The target is RsfS from Bacteroidota, a ribosomal silencing factor that keeps the two ribosomal subunits from joining. The site spans a stretch of beta sheet and the neighboring helical and loop residues, mixing hydrophobic side chains with acidic ones.

Target sequence: MIKKPKVADAQTLVKVINDSLLEKKGEDILILDLKKTGTSVCDYFVICTGKSETHVNTLAQYVEHNVQEVLKDKPWQKEGYENKEWILLDYVNVIVHVFQAKSRNFYRLEQLWADGEVIAI

The starting binder, a 121-residue nanobody: QVQLQESGGGLVQPGGSLRLSCAASGRITSDNLVSWFRQAPGKEREFVAVARWSGDNTFYADSVQGRFTVSRDDAKNTVYLQMNSLKPEDTAVYYCAIGNLRRGPHRYDYWGQGTQVTVSA

Predicted complex (target, then binder):
Amino acid sequence: MIKKPKVADAQTLVKVINDSLLEKKGEDILILDLKKTGTSVCDYFVICTGKSETHVNTLAQYVEHNVQEVLKDKPWQKEGYENKEWILLDYVNVIVHVFQAKSRNFYRLEQLWADGEVIAI
Amino acid sequence: QVQLQESGGGLVQPGGSLRLSCAASGRITSDNLVSWFRQAPGKEREFVAVARWSGDNTFYADSVQGRFTVSRDDAKNTVYLQMNSLKPEDTAVYYCAIGNLRRGPHRYDYWGQGTQVTVSA
């Protein structure tokens, strides 16, 4: 696993991401703390549902915009902008998933990571 | 790189059982998901089951819930799909695949070549 330097800690990043998703009316926002699961994937998942391809795209782009503006940080990797049914933003210690409802129901990340800790912000 | 080899397919009567094996060569980490897919002739490949490589959490497609079980043998680097109460509609080529949480739920980097399961009288 290759790690990149980051501008802010994971908790601060999660807050900016969550605020961005809320501002653009993201639905069913779920934050999972993965630190006690024994995984090395990342510290947090932030999962959100968008109503449409356009909404999924708006949510993800706004997250990128705000994270850049507020924290001067960029995703290490991003995927899914070509299909907009699901977009992934990888900030190393935080991974953001923005799905249309069909994709989110199909994979049920929260069920796979049920030993993760749900965070209320 | 990871290479996957499925085995254990065959011909079985309705109501019967089979256990498929997926042997992995190479390093698999807590970043990985292991999934089973199947493809019947003339149909799109469909999801069957997914499990984290580290941990006990699994998720099954509705069509197999309660009949199929995923298990793992870490010492042998092998994943199993126990298929019980088999039906003719379970007839397909079954594939195992390795995905990574950083690549999103629709991206599987490594696939086996498949093993045929045929359920007929």

Numbering runs sequentially along each chain, with no antibody scheme. All structures and effects here come from comparing computed models, and none is measured. Each mutant is built on the current lead, the best design so far, and judged against it.

R103P replaces a CDR3 arginine that lies against target Glu79 and forms a salt bridge with it. The predicted effect on binding is a reduction. The mutant has no reliable docked position, so contacts can't tell us why, though proline may constrain the loop awkwardly.

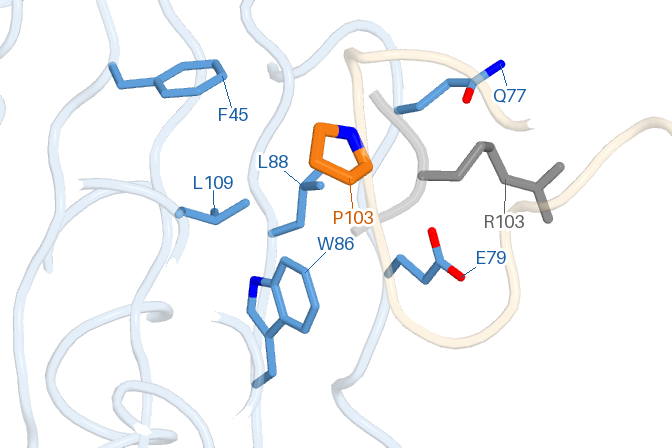
R103P near target Glu79 and Trp86, with the old side chain gray, the new one orange and target residues blue. Here and below, any dashes link polar atoms that lie close in one sampled model; the discussion ignores those that don't recur across predictions.

N57G removes a CDR2 side chain that touches target Leu112 and hydrogen-bonds to its backbone. With it in place, predicted binding rises, and this becomes the current lead. Gly57 only grazes Leu112, but binder Arg52 gains a hydrogen bond to target Thr39 and binder Arg102 settles against target Asp90, while two CDR1 contacts go. Glycine may let the nanobody seat itself better.

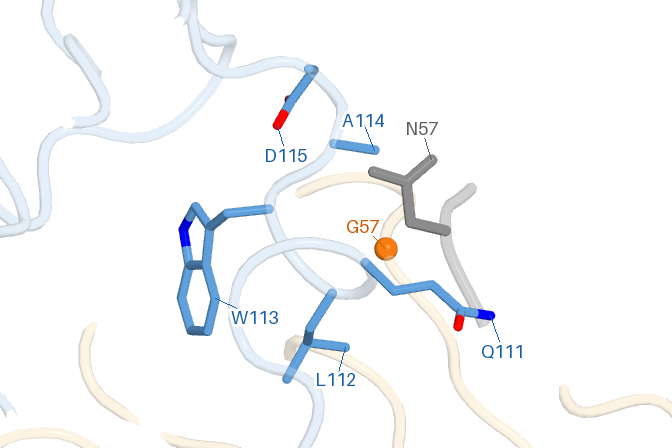
N57G beside target Gln111, Leu112 and Trp113.

R52W swaps out a CDR2 arginine that hydrogen-bonds to target Thr39 and the Leu112 backbone, rests on Leu112 and Trp113, and pairs with Asp115. Modelled affinity drops sharply, and no convincing complex emerges. Tryptophan presumably can't reproduce that combination of reach, charge and hydrogen bonding.

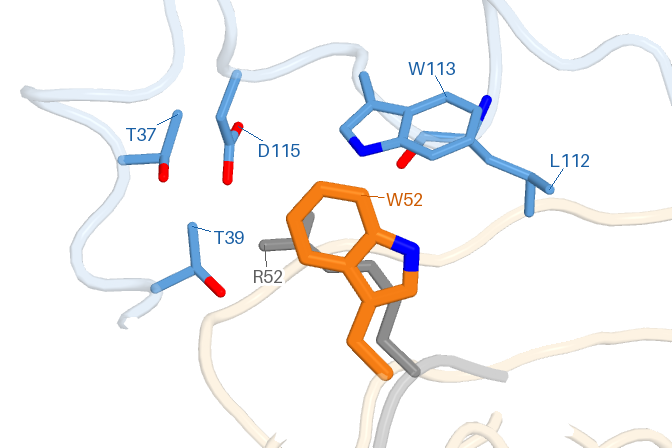
R52W with target Thr39, Trp113 and Asp115.

P105F changes a CDR3 proline sitting on target Trp86 and Tyr107. The computed verdict is neutral, so it isn't kept. Phenylalanine retains both contacts and also reaches target Leu109, Leu112 and Trp113. There seems to be room for a ring, but the contacts don't explain why filling it gains nothing.

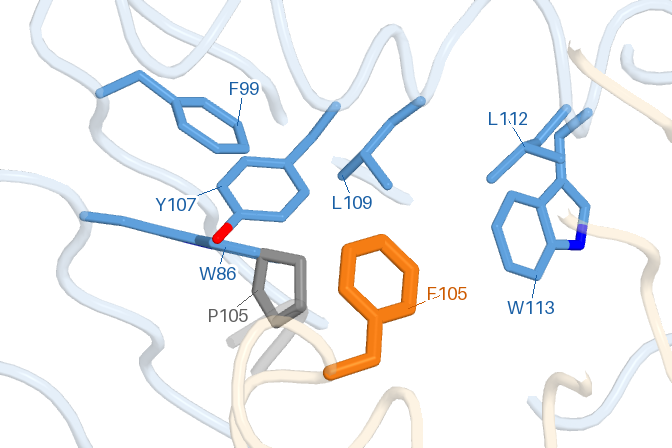
P105F among target Trp86, Tyr107, Leu109 and Trp113.

S30Y+G57S alters a CDR1 serine that skims target Thr39, Ser40 and Val41, along with the glycine near target Leu112. Put simply, the pair is predicted to make the binder stick less tightly. Tyr30 leans on Thr39, Ser57 restores the packing and backbone hydrogen bond to Leu112, and further contacts appear elsewhere. Losing glycine's freedom may be the cost, but neither mutation is isolated.

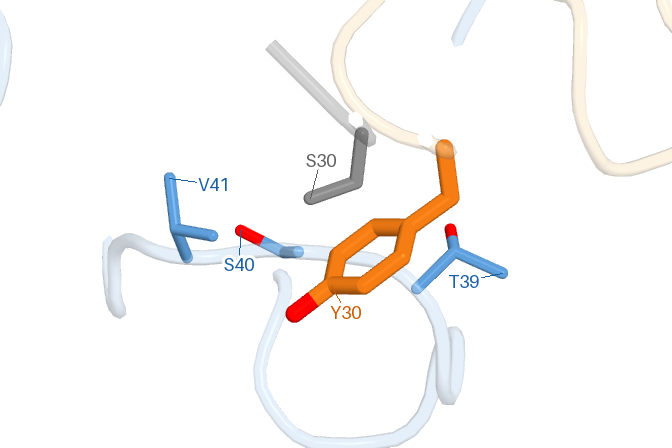
S30Y beside target Thr39, Ser40 and Val41.

R103G takes away the arginine paired with target Glu79. This mutant is expected to associate less readily than the current lead. Gly103 makes little contact, and although the binder's Gly104 backbone now bonds to Glu79, contacts with target Thr39 and Phe45 disappear. Since proline also fares poorly here, altered loop shape could matter more than charge.

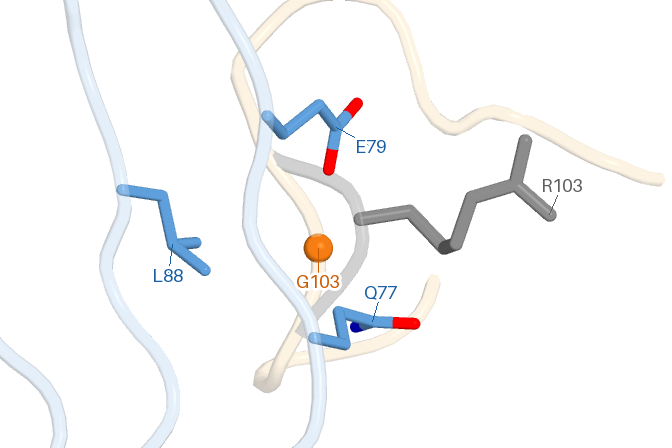
R103G near target Gln77, Glu79 and Leu88.

F59M replaces a CDR2 ring lying against target Arg108 and Gln111. Judged against the current lead, the modelled effect is weaker binding. The nanobody docks differently, with Met59 on target Lys102, Ser103, Phe106 and Tyr107. The rigid ring probably helps fix the binder's orientation in a way that flexible methionine cannot.

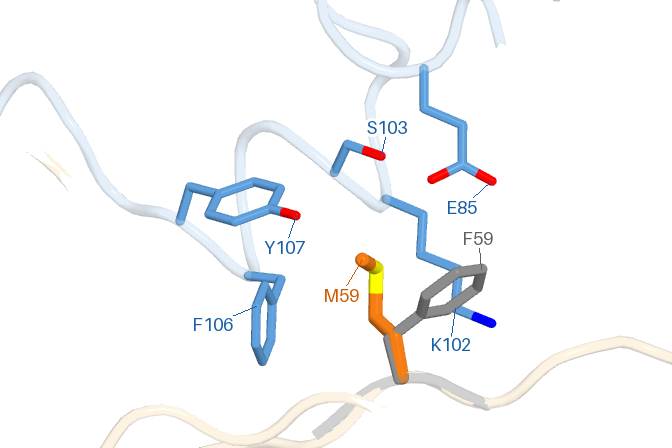
F59M near target Lys102, Phe106 and Tyr107, with the old binder overlaid on the new pose.

L101M changes a CDR3 leucine nestled against target Val41, Phe45 and Trp113. Predicted binding stays level, and the lead is unchanged. Methionine keeps Phe45 and Trp113 but gives up Val41, while the next two binder arginines gain some packing. One hydrophobic chain apparently stands in for another.

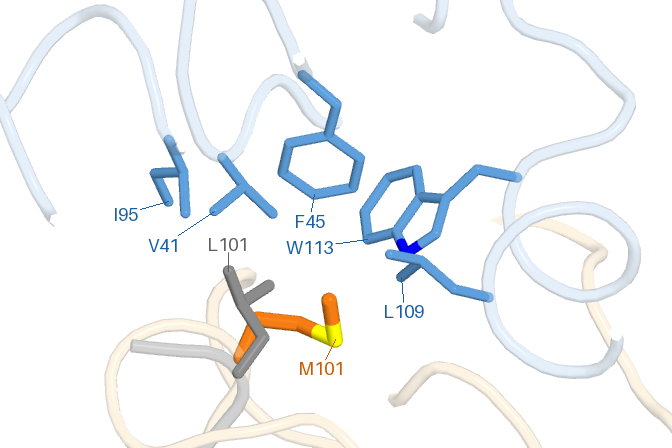
L101M among target Val41, Phe45 and Trp113.

L101Y puts an aromatic ring in place of that same leucine on the hydrophobic patch. Computed affinity roughly matches the current lead, which stays. Tyrosine hydrogen-bonds to target Ser40 and contacts Cys42, Phe45, Ile95 and Trp113. However, binder Arg102 loses its bond to the target Val41 backbone, so gains and losses may cancel.

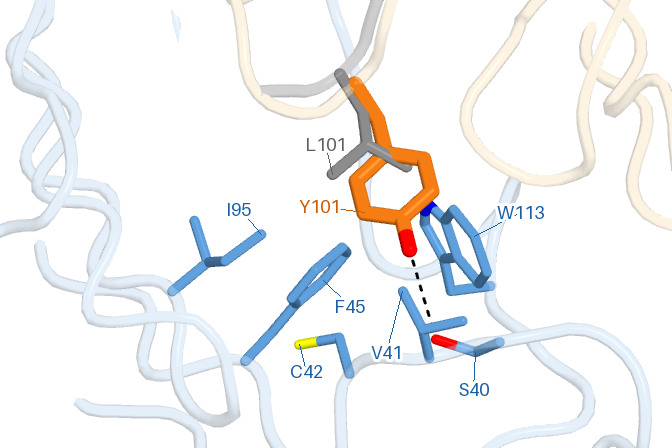
L101Y with target Ser40, Cys42, Phe45 and Trp113.

R52W+S54H replaces both the arginine linking target Thr39, Leu112, Trp113 and Asp115 and a CDR2 serine touching Thr39. The predicted verdict is strongly unfavorable, with no dependable binding geometry. R52W alone does similar damage, so this says little about histidine.

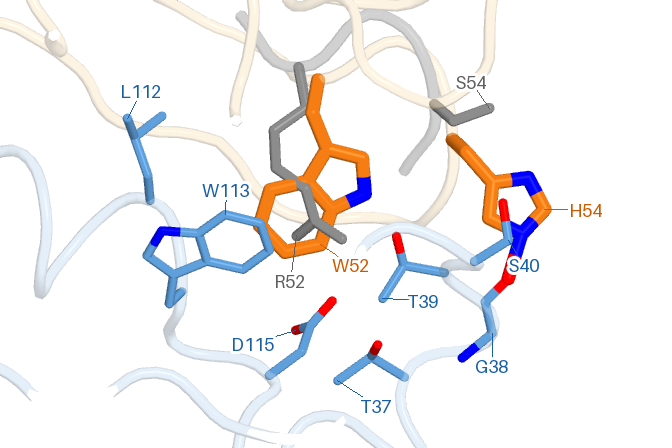
R52W+S54H near target Thr39, Leu112 and Asp115.

L101I exchanges the leucine on target Val41, Phe45 and Trp113 for its isomer. The binder is predicted to hold on more tightly, and the mutation is carried forward. Ile101 keeps Val41 and Trp113 and trades Phe45 for target His97 and Leu109. With methionine and tyrosine both neutral, the gain likely comes from the fit of a chain that branches close to the backbone.

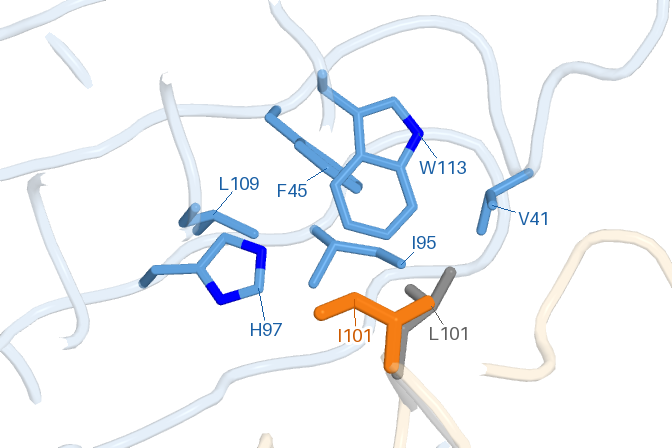
L101I among target Val41, His97, Leu109 and Trp113.

S54D puts a negative charge where serine rests against target Thr39. In the model, this mutant associates far less readily. The binder shifts to another orientation, and Asp54 finds no lasting partner. Repulsion from target Asp115 or competition for binder Arg52 is plausible, though unproven.

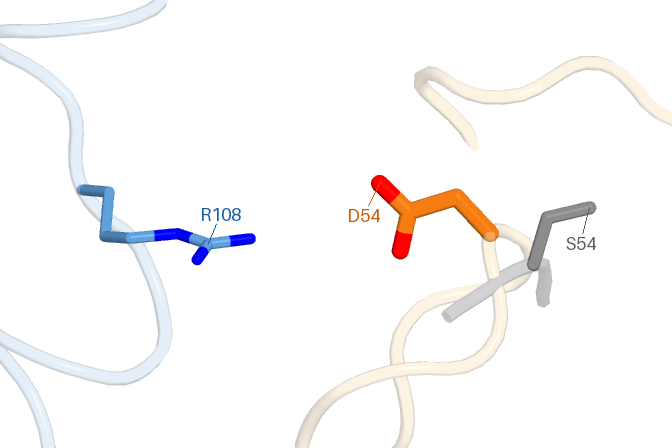
S54D and target Arg108, with the old binder overlaid on the new pose.

T29S+H106G changes a CDR1 threonine with no consistent target contact and a CDR3 histidine that just brushes target Trp86. The computed effect is an improvement, so both mutations join the current lead. Ser29 still has no steady partner, Gly106 grazes target Tyr107, and binder Arg107 gains a salt bridge to target Glu82. Glycine may help its neighbor reach that acid, but the credit belongs to the pair.

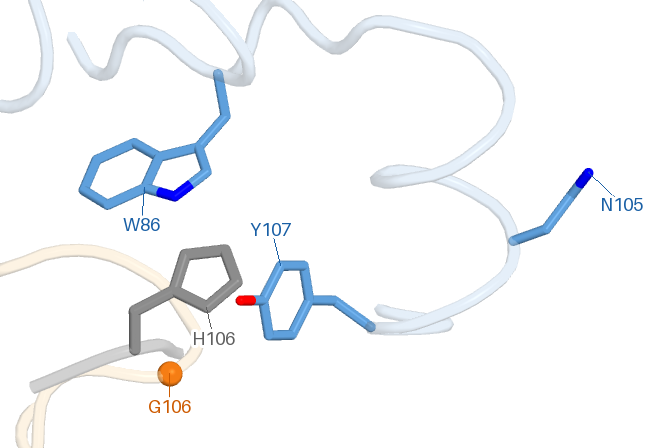
H106G near target Trp86 and Tyr107.

T58S+R102K alters a CDR2 threonine whose backbone bonds to target Gln111, plus a CDR3 arginine. That arginine pairs with target Asp90, lies against it and Ile95, and hydrogen-bonds to Gln77 and the backbones of Val41 and Val92. Predicted binding holds steady, and neither mutation is kept. Lys102 retains the Val41 bond and touches Val41 and Ile95, Ser58 hardly engages, and binder Val50 leaves target Leu112. The contacts don't explain why these losses cost so little.

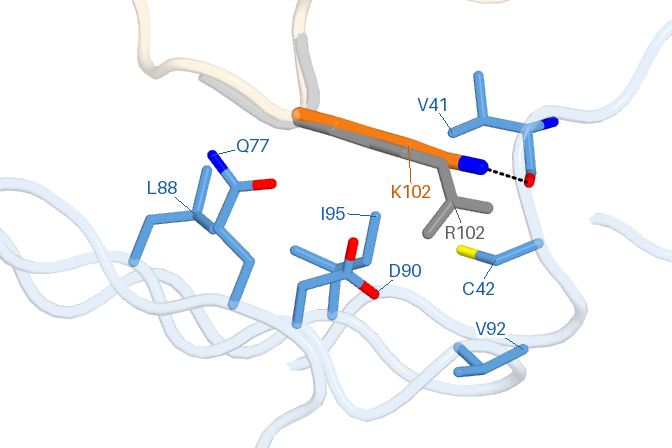
R102K with target Val41, Asp90 and Ile95.

R103Q substitutes a neutral amide for the arginine facing target Glu79. Expected affinity is about that of the current lead, so arginine stays. Gln103 only skims target Gln77, Glu79 and Trp86. The salt bridge looks dispensable in this background, which supports a backbone explanation for the proline and glycine results.

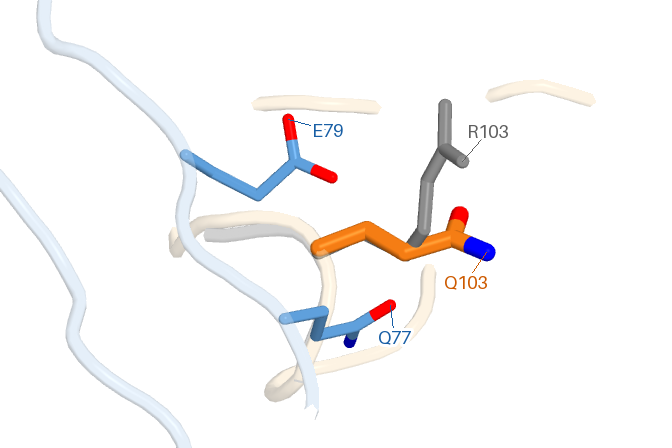
R103Q beside target Gln77 and Glu79.

G106M adds a side chain where glycine lightly touches target Tyr107. The modelled verdict is unfavorable. Methionine lies against Tyr107, but binder Arg52 loses its hydrogen bond to target Thr39. Bulk here may nudge the whole binder, at a cost elsewhere in the interface.

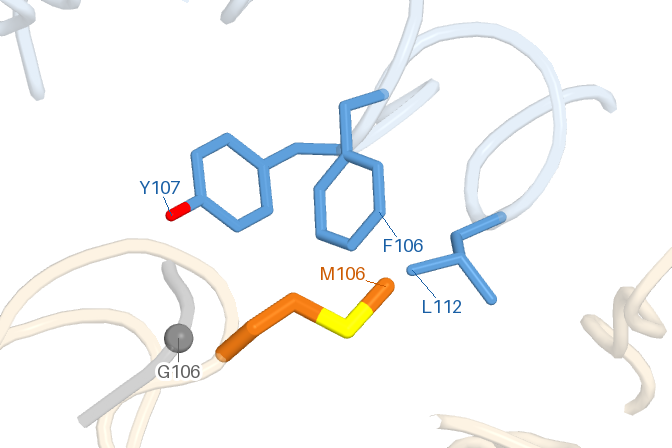
G106M near target Phe106, Tyr107 and Leu112.

G104L enlarges a CDR3 glycine that scarcely meets target Trp86 and Leu88. The binder is predicted to stick much less tightly. Leu104 contacts both, along with target Glu79, to which its backbone also bonds. Other contacts form too, but binder Arg52 and Ser54 let go of target Thr39, and binder Leu33 leaves target Trp113. Leucine probably levers CDR1 and CDR2 out of position.

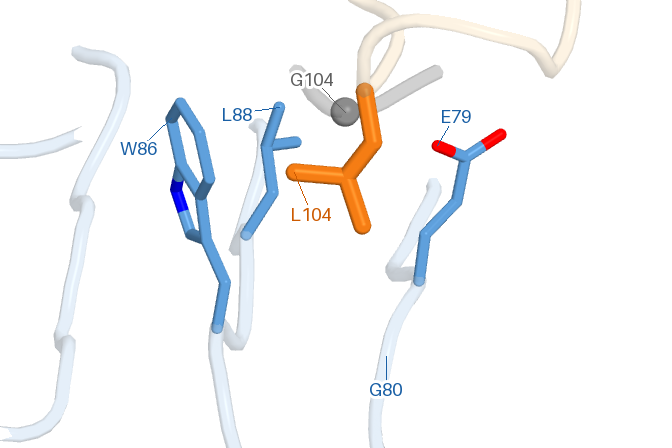
G104L among target Glu79, Trp86 and Leu88.

S30I replaces a serine that now hydrogen-bonds to the backbone of target Ser40. This mutant is expected to associate about as readily as the current lead and isn't adopted. Isoleucine rests on target Thr39 and Ser40, apparently an even trade of a polar bond for packing.

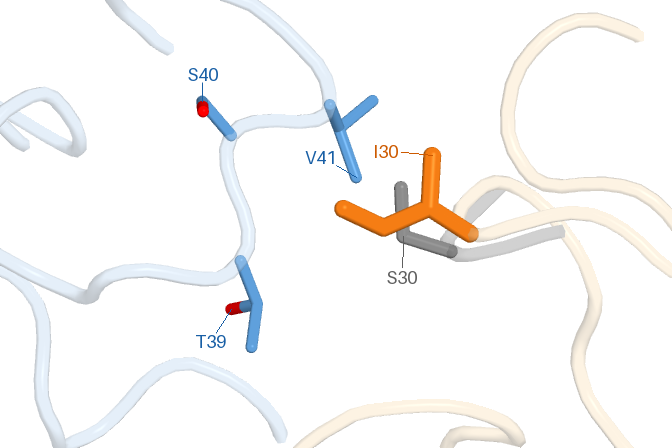
S30I beside target Thr39, Ser40 and Val41.

The best design overall is T29S+N57G+L101I+H106G, with a confidently modelled interface and far better predicted binding than the start.

Its sequence: QVQLQESGGGLVQPGGSLRLSCAASGRISSDNLVSWFRQAPGKEREFVAVARWSGDGTFYADSVQGRFTVSRDDAKNTVYLQMNSLKPEDTAVYYCAIGNIRRGPGRYDYWGQGTQVTVSA

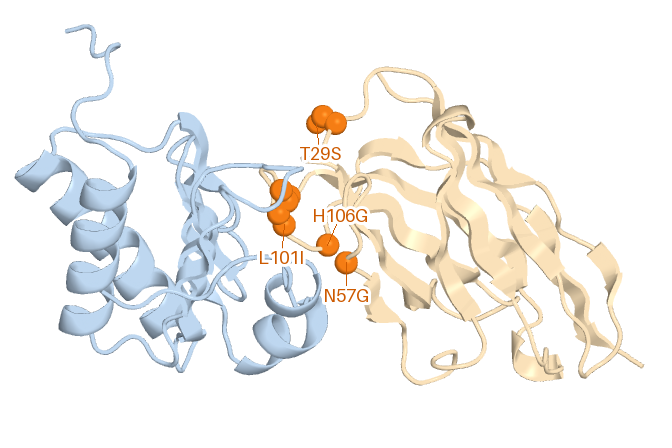
The final complex, with the target pale blue, the binder pale orange and side chains that differ from the start as orange spheres.

For this target, the predictions favor hydrophobic contact around its Trp113 and Trp86, with basic side chains reaching the surrounding acids. In the binder's CDR2, they favor Arg52 spanning target Thr39 to Asp115, a small neutral Ser54, and aromatic Phe59 against target Tyr107, Arg108 and Leu112. In CDR3, position 101 accepts several largely hydrophobic residues, with isoleucine the best tried, and position 105 takes proline or phenylalanine. Binder Arg102, Arg103 and Arg107 meet target Asp90, Glu79 and Glu82, although lysine at 102 (tested alongside T58S) and glutamine at 103 are tolerated.

The models also prefer glycine at binder positions 57, 104 and 106. They argue against tryptophan at 52, aspartate at 54, methionine at 59, proline or glycine at 103, and bulk at 104 or 106, where new local packing comes with lost contacts elsewhere.